Scientist: The target is signal peptidase I, with this sequence: MEITPVKMLDLPQIMAIEKSGFSEAEAGSEAAYRERIEKLADTFLVARDGAVVLGFIVGPAVGARYIEDEMFVETPTNLPRGGHQLVFTLAVSPLARHQQIGSQLLTALAEKAQADGRTSMALTCLERLIPFYERNGFINQGVANSEHAGENWYNLEKVWD

The starting minibinder is: ITAEEIEKILREKEKELSGREGFTPKYLDYGDFVVLQLESDDIVIMIVQVAEEDGKFKVTFFVTEIPEDLKDVYKEMKEIAKELKRRVAQ

Folding the sequences together gives this model.
């Protein structure tokens, strides 16, 4: 298993993993993921076994400290250095979940963010995932301003130093 | 083996699988690579992908789940991926 930047030929497998974890209404579209591969290539990492995708992590590096709903309407452009690393999606193939791939992807993106001078990494997650992110060094910042109906989303943030 | 022969093999398998219940096969052409994927309830469960890298074809078999009632289909998809791998290995 290795972690590499995304390739466009990963797109069908990325979509398969995305749809396996989300309903049709919640899953990002293929067009959205194509745009993310093009615009966020520097911060879109794939865990793979050869050409087989095991999981992925993607998000922009921006001036905003936390995720904003507008970022899902129009994908931000990455800052070349500085700012804050955000995570839109961390997803692991159902058949690969026993290999700590989620934690390895978080570590890899955090290391890249530190190397690029970002000062933090942030995401939103459902309540049941908070313990996972806390084990990965994130601190629960409380309920986010989420537009998802019926579910509370929480801001989680990892700050280095 | 040629890109046209790969397409014929995958489209013939798509046609063969189209009469079966529990999933929908789809052949998709992305330009630089092609896939035969199986969908069950809007979830992609299996993909055979063929891409050209450095003048050679590479075949990938990807699975998200193997439903109990589709174990035979899983074996068929695995076998077509193996056959294509043998054909592209020169």
């Amino acid at each position: 298993m290795e972690i590499t930047p995304v390739k466009m030929l990963d797109l069908p497998q990325i979509m398969a993993i995305e749809k396996s974890g989300f309903s049709e209404a919640e899953a990002g579209s293929e067009a959205a993921y194509r745009e993310r591969i093009e615009k966020l290539a520097d911060t879109f990492l794939v865990a793979r076994d050869g050409a087989v995708v095991l999981g992925f992590i993607v998000g922009p590096a921006v001036g905003a400290r936390y995720i904003e709903d507008e970022m899902f309407v129009e994908t931000p452009t990455n800052l070349p250095r500085g700012g804050h690393q955000l995570v839109f999606t961390l997803a692991v193939s159902p058949l690969a979940r026993h290999q700590q791939i989620g934690s390895q992807l978080l570590t890899a993106l955090a290391e890249k963010a530190q190397a690029d001078g970002r000062t933090s990494m942030a995401l939103t997650c459902l309540e049941r995932l908070i313990p996972f992110y806390e084990r990965n060094g994130f601190i629960n910042q409380g309920v986010a301003n989420s537009e998802h109906a019926g579910e509370n989303w929480y801001n989680l943030e990892k700050v280095w130093d | 083996i040629t890109a046209e022969e790969i397409e014929k093999i995958l489209r013939e398998k798509e046609k063969e699988l189209s009469g079966r219940e529990g999933f929908t096969p789809k052949y998709l052409d992305y330009g630089d690579f092609v896939v035969l994927q199986l969908e069950s309830d809007d979830i992609v469960i299996m993909i055979v992908q063929v891409a050209e890298e450095d003048g050679k074809f590479k075949v990938t078999f990807f699975v998200t789940e193997i439903p109990e009632d589709l174990k035979d289909v899983y074996k068929e998809m695995k076998e077509i991926a193996k056959e294509l791998k043998r054909r592209v290995a020169q």

All structures and binding effects here are computed estimates, untested by experiment.

Pick the word for the predicted binding of the binder variant with I6V and K26S: stronger or weaker?

Colleague: Stronger. Neither position, in the first helix and first strand, holds a steady target contact before or after. Elsewhere, binder Glu39 gains a salt bridge to target Lys19, and binder Asp42 is no longer near the like charge of target Glu24. The benefit may be indirect. Both mutations carry forward.

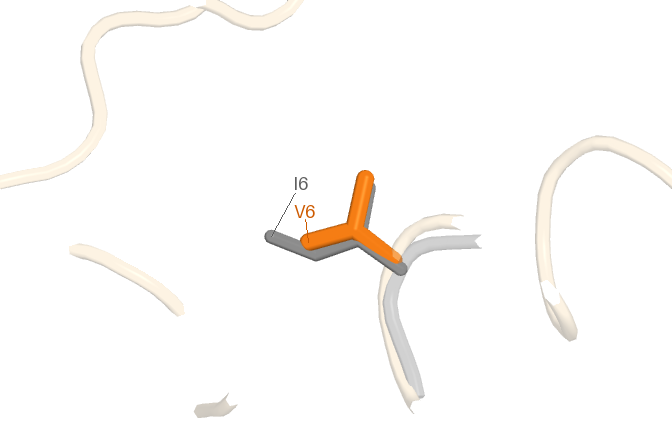
The I6V site has no target residue close enough to draw; close-ups show old side chains in gray, new ones in orange and target residues in blue. Here and below, any dashes link polar atoms that lie close in one sampled model; the description keeps to bonds found in a majority of the models.

Scientist: Do K58E and F62R weaken binding?

Colleague: Yes, greatly, in the prediction, and the variant cannot be placed reliably. Both sit in the fourth strand. Lys58 has no stable contact, but Phe62 lies against Gln13, Ala16 and Ile17 of a target helix. That largely nonpolar patch probably suits a charged arginine poorly.

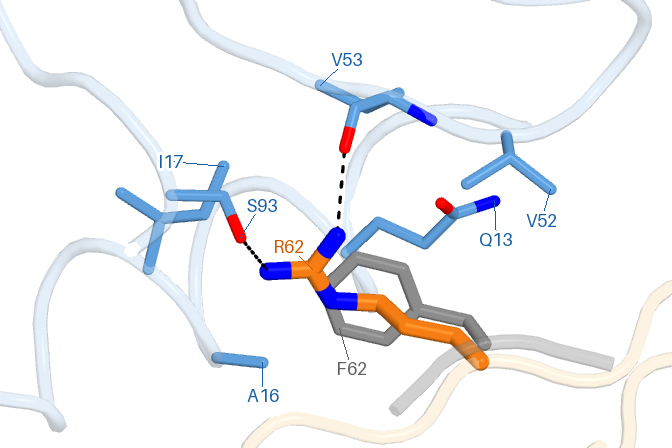
F62R is shown with target Gln13, Ala16, Ile17 and Val52.

Scientist: I need a binder at least as good as the best design so far. Does the variant with F33M and E39R clear that bar?

Colleague: No, it is predicted to fall far short. In the second strand, Met33 reaches the same target residues as Phe33: Met8, Leu9 and Pro12. Arg39 loses the salt bridge to target Lys19. Trading a rigid ring for a flexible chain could matter, as could reversing the charge.

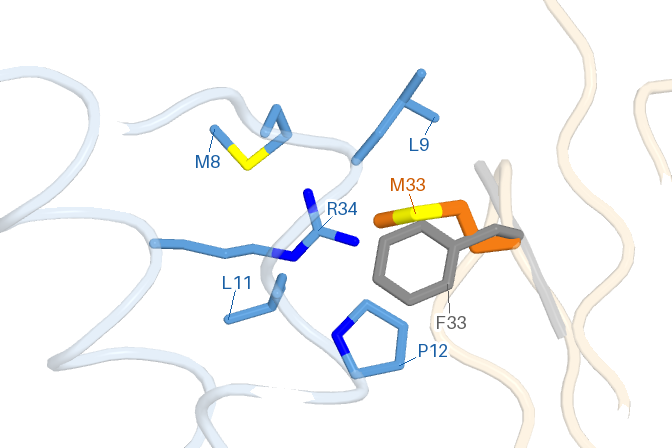
F33M is shown with target Met8, Leu9 and Pro12, with the old binder overlaid on the new pose.

Scientist: With F62H and T64F, is binding stronger or weaker?

Colleague: Much weaker, as modeled. His62 hydrogen-bonds to target Gln13 and touches Val52, but gives up Ala16 and Ile17. In the following loop, Phe64 keeps threonine's contact with target Ala16 and adds Gln13. Binder Tyr30 and Ala51 gain contacts, while Thr60 and Val63 each lose one. The gains apparently cannot replace the original fit.

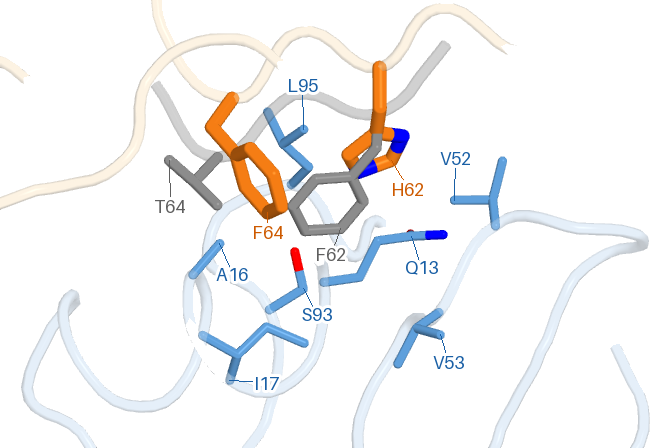
F62H and T64F are shown with target Gln13, Ala16, Ile17 and Val52.

Scientist: Do D42F and F62L cost any affinity?

Colleague: Yes, the predicted loss is large. Loop residue Asp42 only grazes target Lys19, whereas Phe42 rests on Ser20. Leu62 touches target Gln13 and Ala51 but leaves Ala16 and Ile17. The binder shifts, gaining contacts through Tyr30 and Ile43 but losing those of Val35, Ile43 and Val44 along the target helix. Hydrophobicity alone seems insufficient to hold the fit.

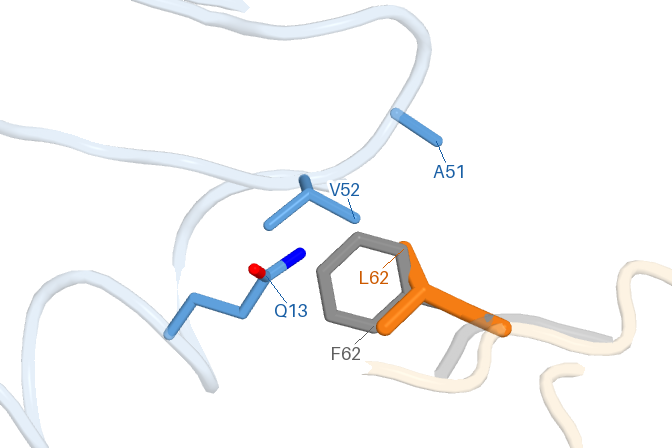
F62L is shown with target Gln13, Ala51 and Val52, with the old binder overlaid on the new pose.

Scientist: Does the variant with E39L and E65T at least match the best design so far?

Colleague: No, its predicted binding is weaker. Leu39 cannot form the salt bridge to target Lys19, and loop residue Thr65 loses glutamate's faint contact with target Leu95. Either loss could contribute.

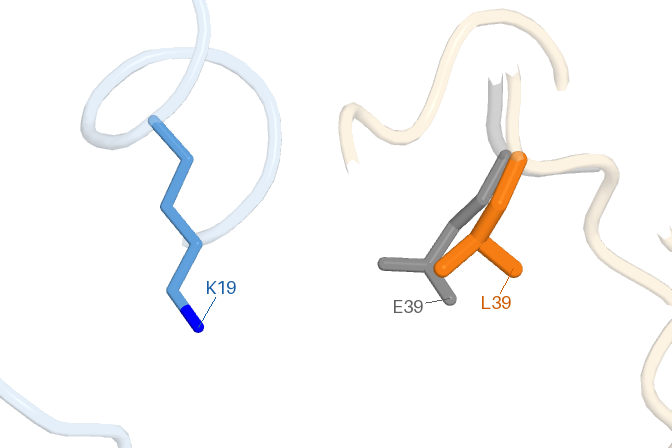
E39L is shown with target Lys19.

Scientist: Which word fits D42G with I43K: stronger or weaker?

Colleague: Stronger, by prediction. Gly42 brushes target Lys19 as aspartate does, and Lys43, in the third strand, takes over isoleucine's contact with target Ser20. Binder Glu39 loses its salt bridge, so that pairing looks dispensable. The contacts don't explain the gain, though glycine may ease the loop's turn and lysine may suit a polar edge. Both mutations carry forward.

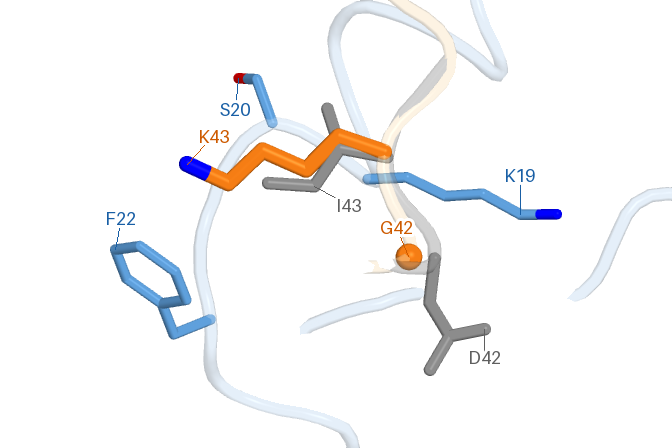
I43K and D42G are shown with target Lys19, Ser20 and Phe22.

Scientist: Do E39K and F62S weaken binding?

Colleague: Yes, sharply, in the model. Position 39 has no steady contact either way. Ser62 hydrogen-bonds to target Gln13 but loses Ala16 and Ile17, and binder Thr64 loses the contact it now has with target Pro94. Serine is probably too small to cover the ring's patch.

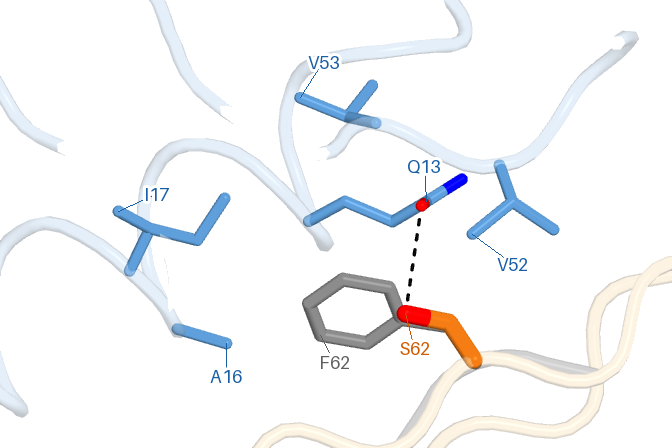
F62S is shown with target Gln13, Ala16 and Ile17.

Scientist: Does the variant with V35H and E53D keep up with the best design so far?

Colleague: No, it is predicted to fall far behind, with its placement uncertain. Val35, in the second strand, sits against target Pro12, while Glu53, in the third, just skims target Leu9. A larger, polar histidine may fit badly against the proline.

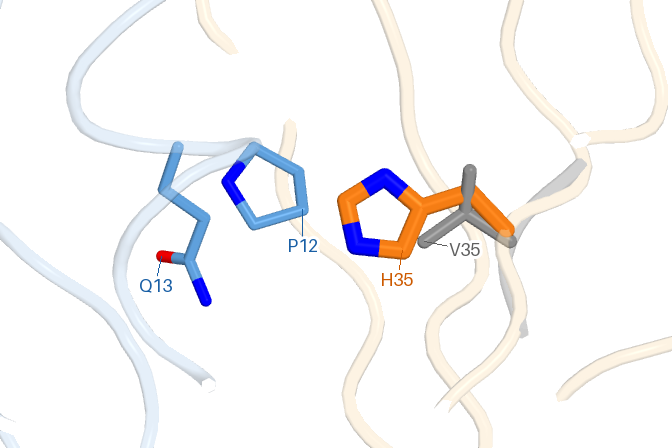
V35H is shown with target Pro12 and Gln13, with the variant overlaid on the earlier pose.

Scientist: And V35Y with K43D: stronger or weaker?

Colleague: Far weaker in the prediction, with no dependable binding arrangement. Tyrosine, like histidine, may crowd the spot where valine meets target Pro12. Asp43 also shortens the side chain beside target Ser20 and reverses its charge, so the cause stays open.

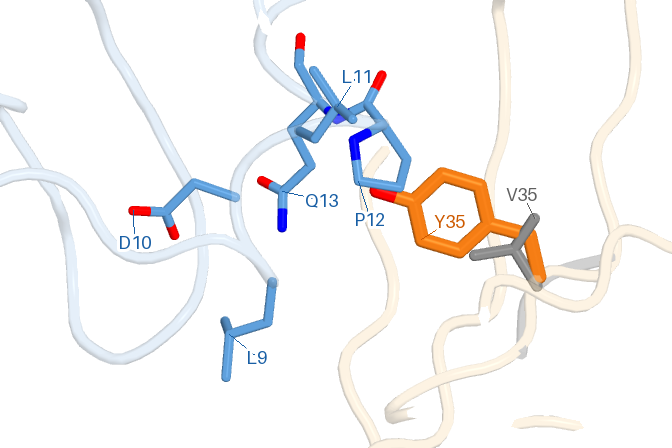
V35Y is shown with target Leu9, Pro12 and Gln13, with the variant overlaid on the earlier pose.

Scientist: Do Y30N and I47H hurt binding?

Colleague: Yes, the modeled drop is large, and the variant's position is unclear. Loop residue Tyr30 touches target Pro12, and third-strand Ile47 meets both Pro12 and Gln13. Both replacements are more polar, which plausibly spoils the nonpolar cover around the proline.

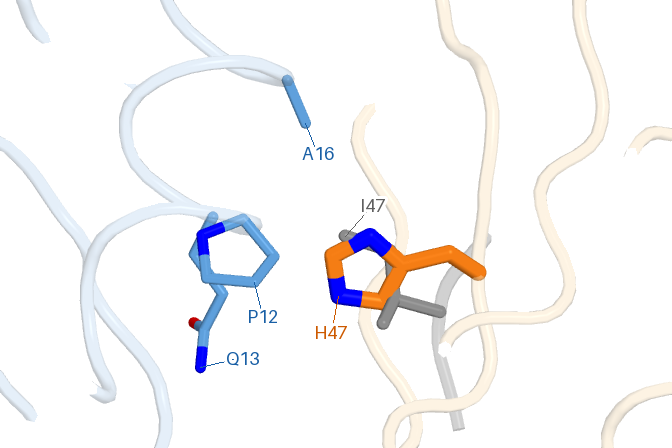
I47H is shown with target Pro12, Gln13 and Ala16.

Scientist: Does the variant with V44L and F62M measure up to the best design so far?

Colleague: Yes, predicted binding is about equal. Third-strand Leu44 keeps valine's contact with target Ala16 and adds Met15 and Lys19. Met62 preserves the ring's contacts with target Gln13, Ala16 and Ile17, suggesting that a long, flexible nonpolar chain can serve here, at least alongside Leu44. With no clear gain, neither mutation carries forward.

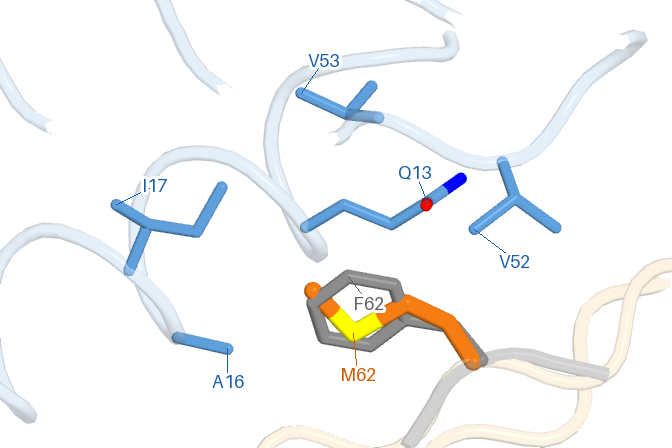
F62M is shown with target Gln13, Ala16 and Ile17.

Scientist: For E39P with F62L, is the word stronger or weaker?

Colleague: Weaker by a wide margin, as predicted, and no trustworthy pose emerges. Glu39 has no steady contact to lose, but proline can disrupt a strand. Branched leucine may also lack the reach of phenylalanine or methionine across the patch at target Ala16 and Ile17.

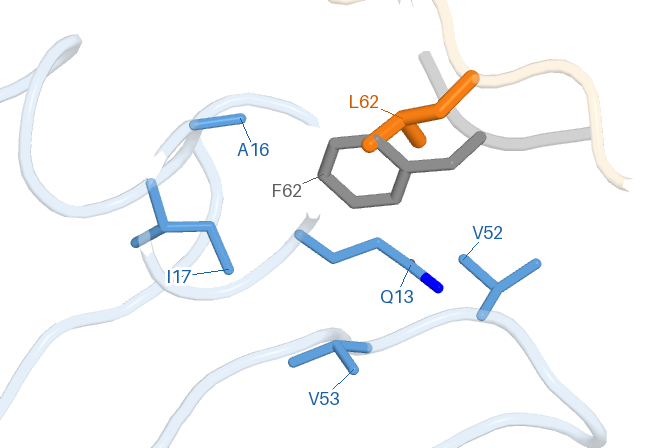
F62L is shown with target Gln13, Ala16 and Ile17.

Scientist: Do E39D and K43H weaken binding?

Colleague: Yes, according to the prediction. Asp39, like glutamate, makes no lasting contact. His43 keeps lysine's contact with target Ser20 and adds a hydrogen bond to the backbone of target Lys19, so the contacts leave the decline unexplained.

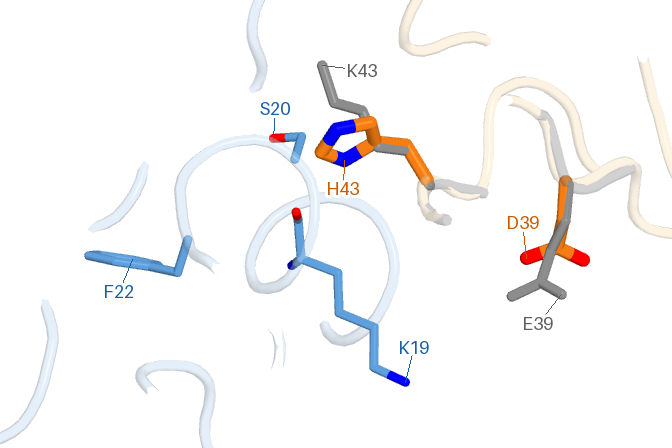
K43H and E39D are shown with target Lys19, Ser20 and Phe22.

Scientist: Is the variant with F33L and K43L at least as good as the best design so far?

Colleague: No, its predicted binding is much weaker. Leu33 retains target Leu9 and Pro12 but loses Met8, and Leu43 moves from target Ser20 to Lys19. Binder Glu39 regains its salt bridge without rescuing the variant. Both variants that replace Phe33 fare badly, hinting that its broad ring matters.

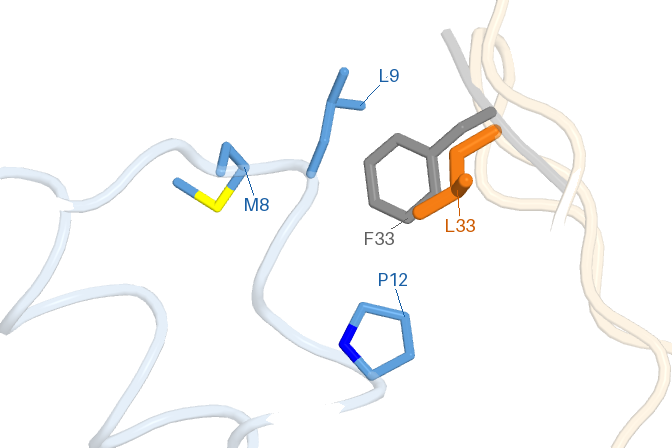
F33L is shown with target Met8, Leu9 and Pro12.

Scientist: Stronger or weaker with K58R and T60V?

Colleague: Neither; predicted binding is about the same. In the fourth strand, Arg58 lightly touches target Ala51, as lysine does in this design, and Val60 keeps threonine's contacts with target Ala51 and Val52. Valine and threonine have similar shapes, so the hydroxyl appears unnecessary. Neither mutation is kept.

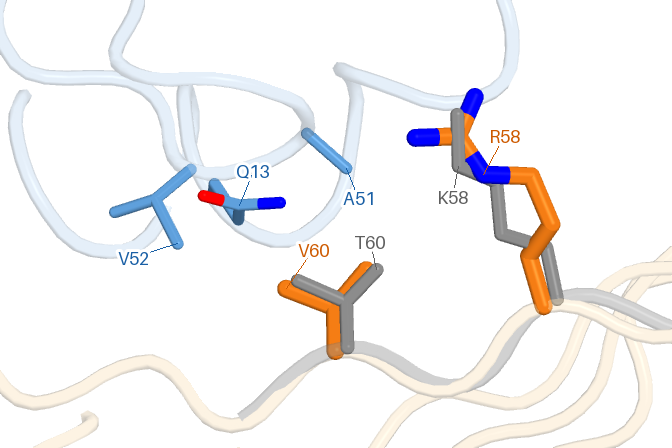
T60V and K58R are shown with target Gln13, Ala51 and Val52.

Scientist: Do A51V and F62T reduce affinity?

Colleague: Yes, the computed loss is large. In the binder's third strand, Val51 makes fuller contact with target Leu9 than alanine does, and binder Glu39 recovers its salt bridge. But Thr62, while hydrogen-bonding to target Gln13, loses Ala16 and Ile17, and binder Thr64 leaves target Pro94. As with serine, a polar bond seems a poor trade for nonpolar coverage.

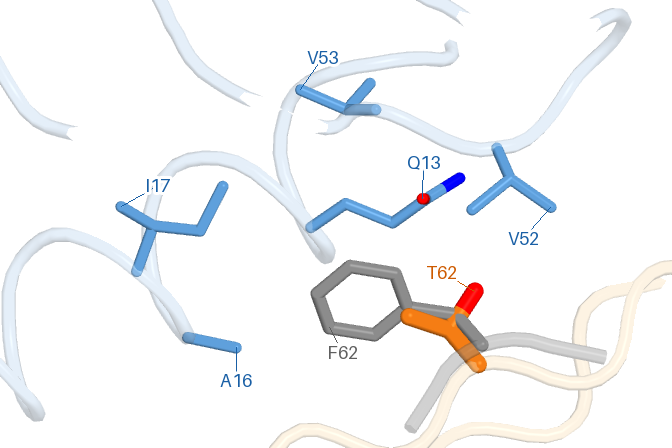
F62T is shown with target Gln13, Ala16 and Ile17.

Scientist: Which design comes out best overall?

Colleague: The one carrying I6V, K26S, D42G and I43K. It is predicted to bind far better than the starting design, with a confidently modeled interface. Its sequence is: ITAEEVEKILREKEKELSGREGFTPSYLDYGDFVVLQLESDGKVIMIVQVAEEDGKFKVTFFVTEIPEDLKDVYKEMKEIAKELKRRVAQ

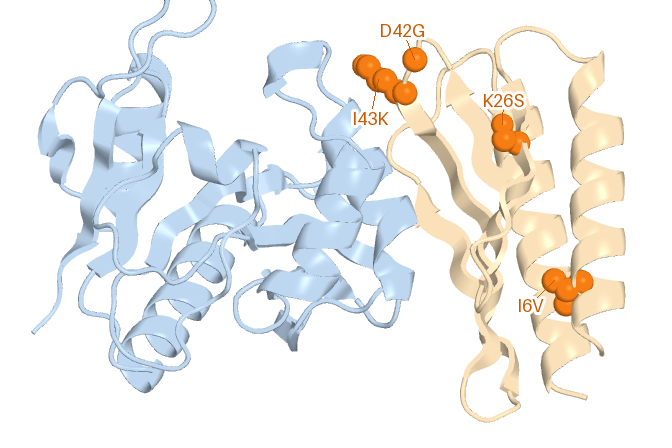
The final complex shows the target in pale blue, the binder in pale orange and side chains that differ from the start as orange spheres.

Scientist: What does this target want from a binder?

Colleague: The predictions favor a largely nonpolar sheet laid against the target's helical surface, though the paired mutations make each position's role an inference. Binder Tyr30, Phe33, Val35 and Ile47 surround target Pro12, with a ring favored at 33 and a compact side chain at 35. Binder Gln49 hydrogen-bonds to the backbone of target Leu9.

Binder position 62 needs nonpolar reach across target Gln13, Ala16 and Ile17, supplied by phenylalanine, or by methionine alongside Leu44. Binder Val44 also covers Ala16, threonine or valine suits position 60 against target Ala51 and Val52, and binder Val63 and Thr64 meet target Leu95 and Pro94. Near target Lys19 and Ser20, the favored binder pair is Gly42 and Lys43.

Avoid polar or charged residues and leucine at 62, bulky rings at 35, and polar replacements at 30 and 47 together. An extra hydrogen bond or salt bridge is not predicted to make up for losing that nonpolar fit.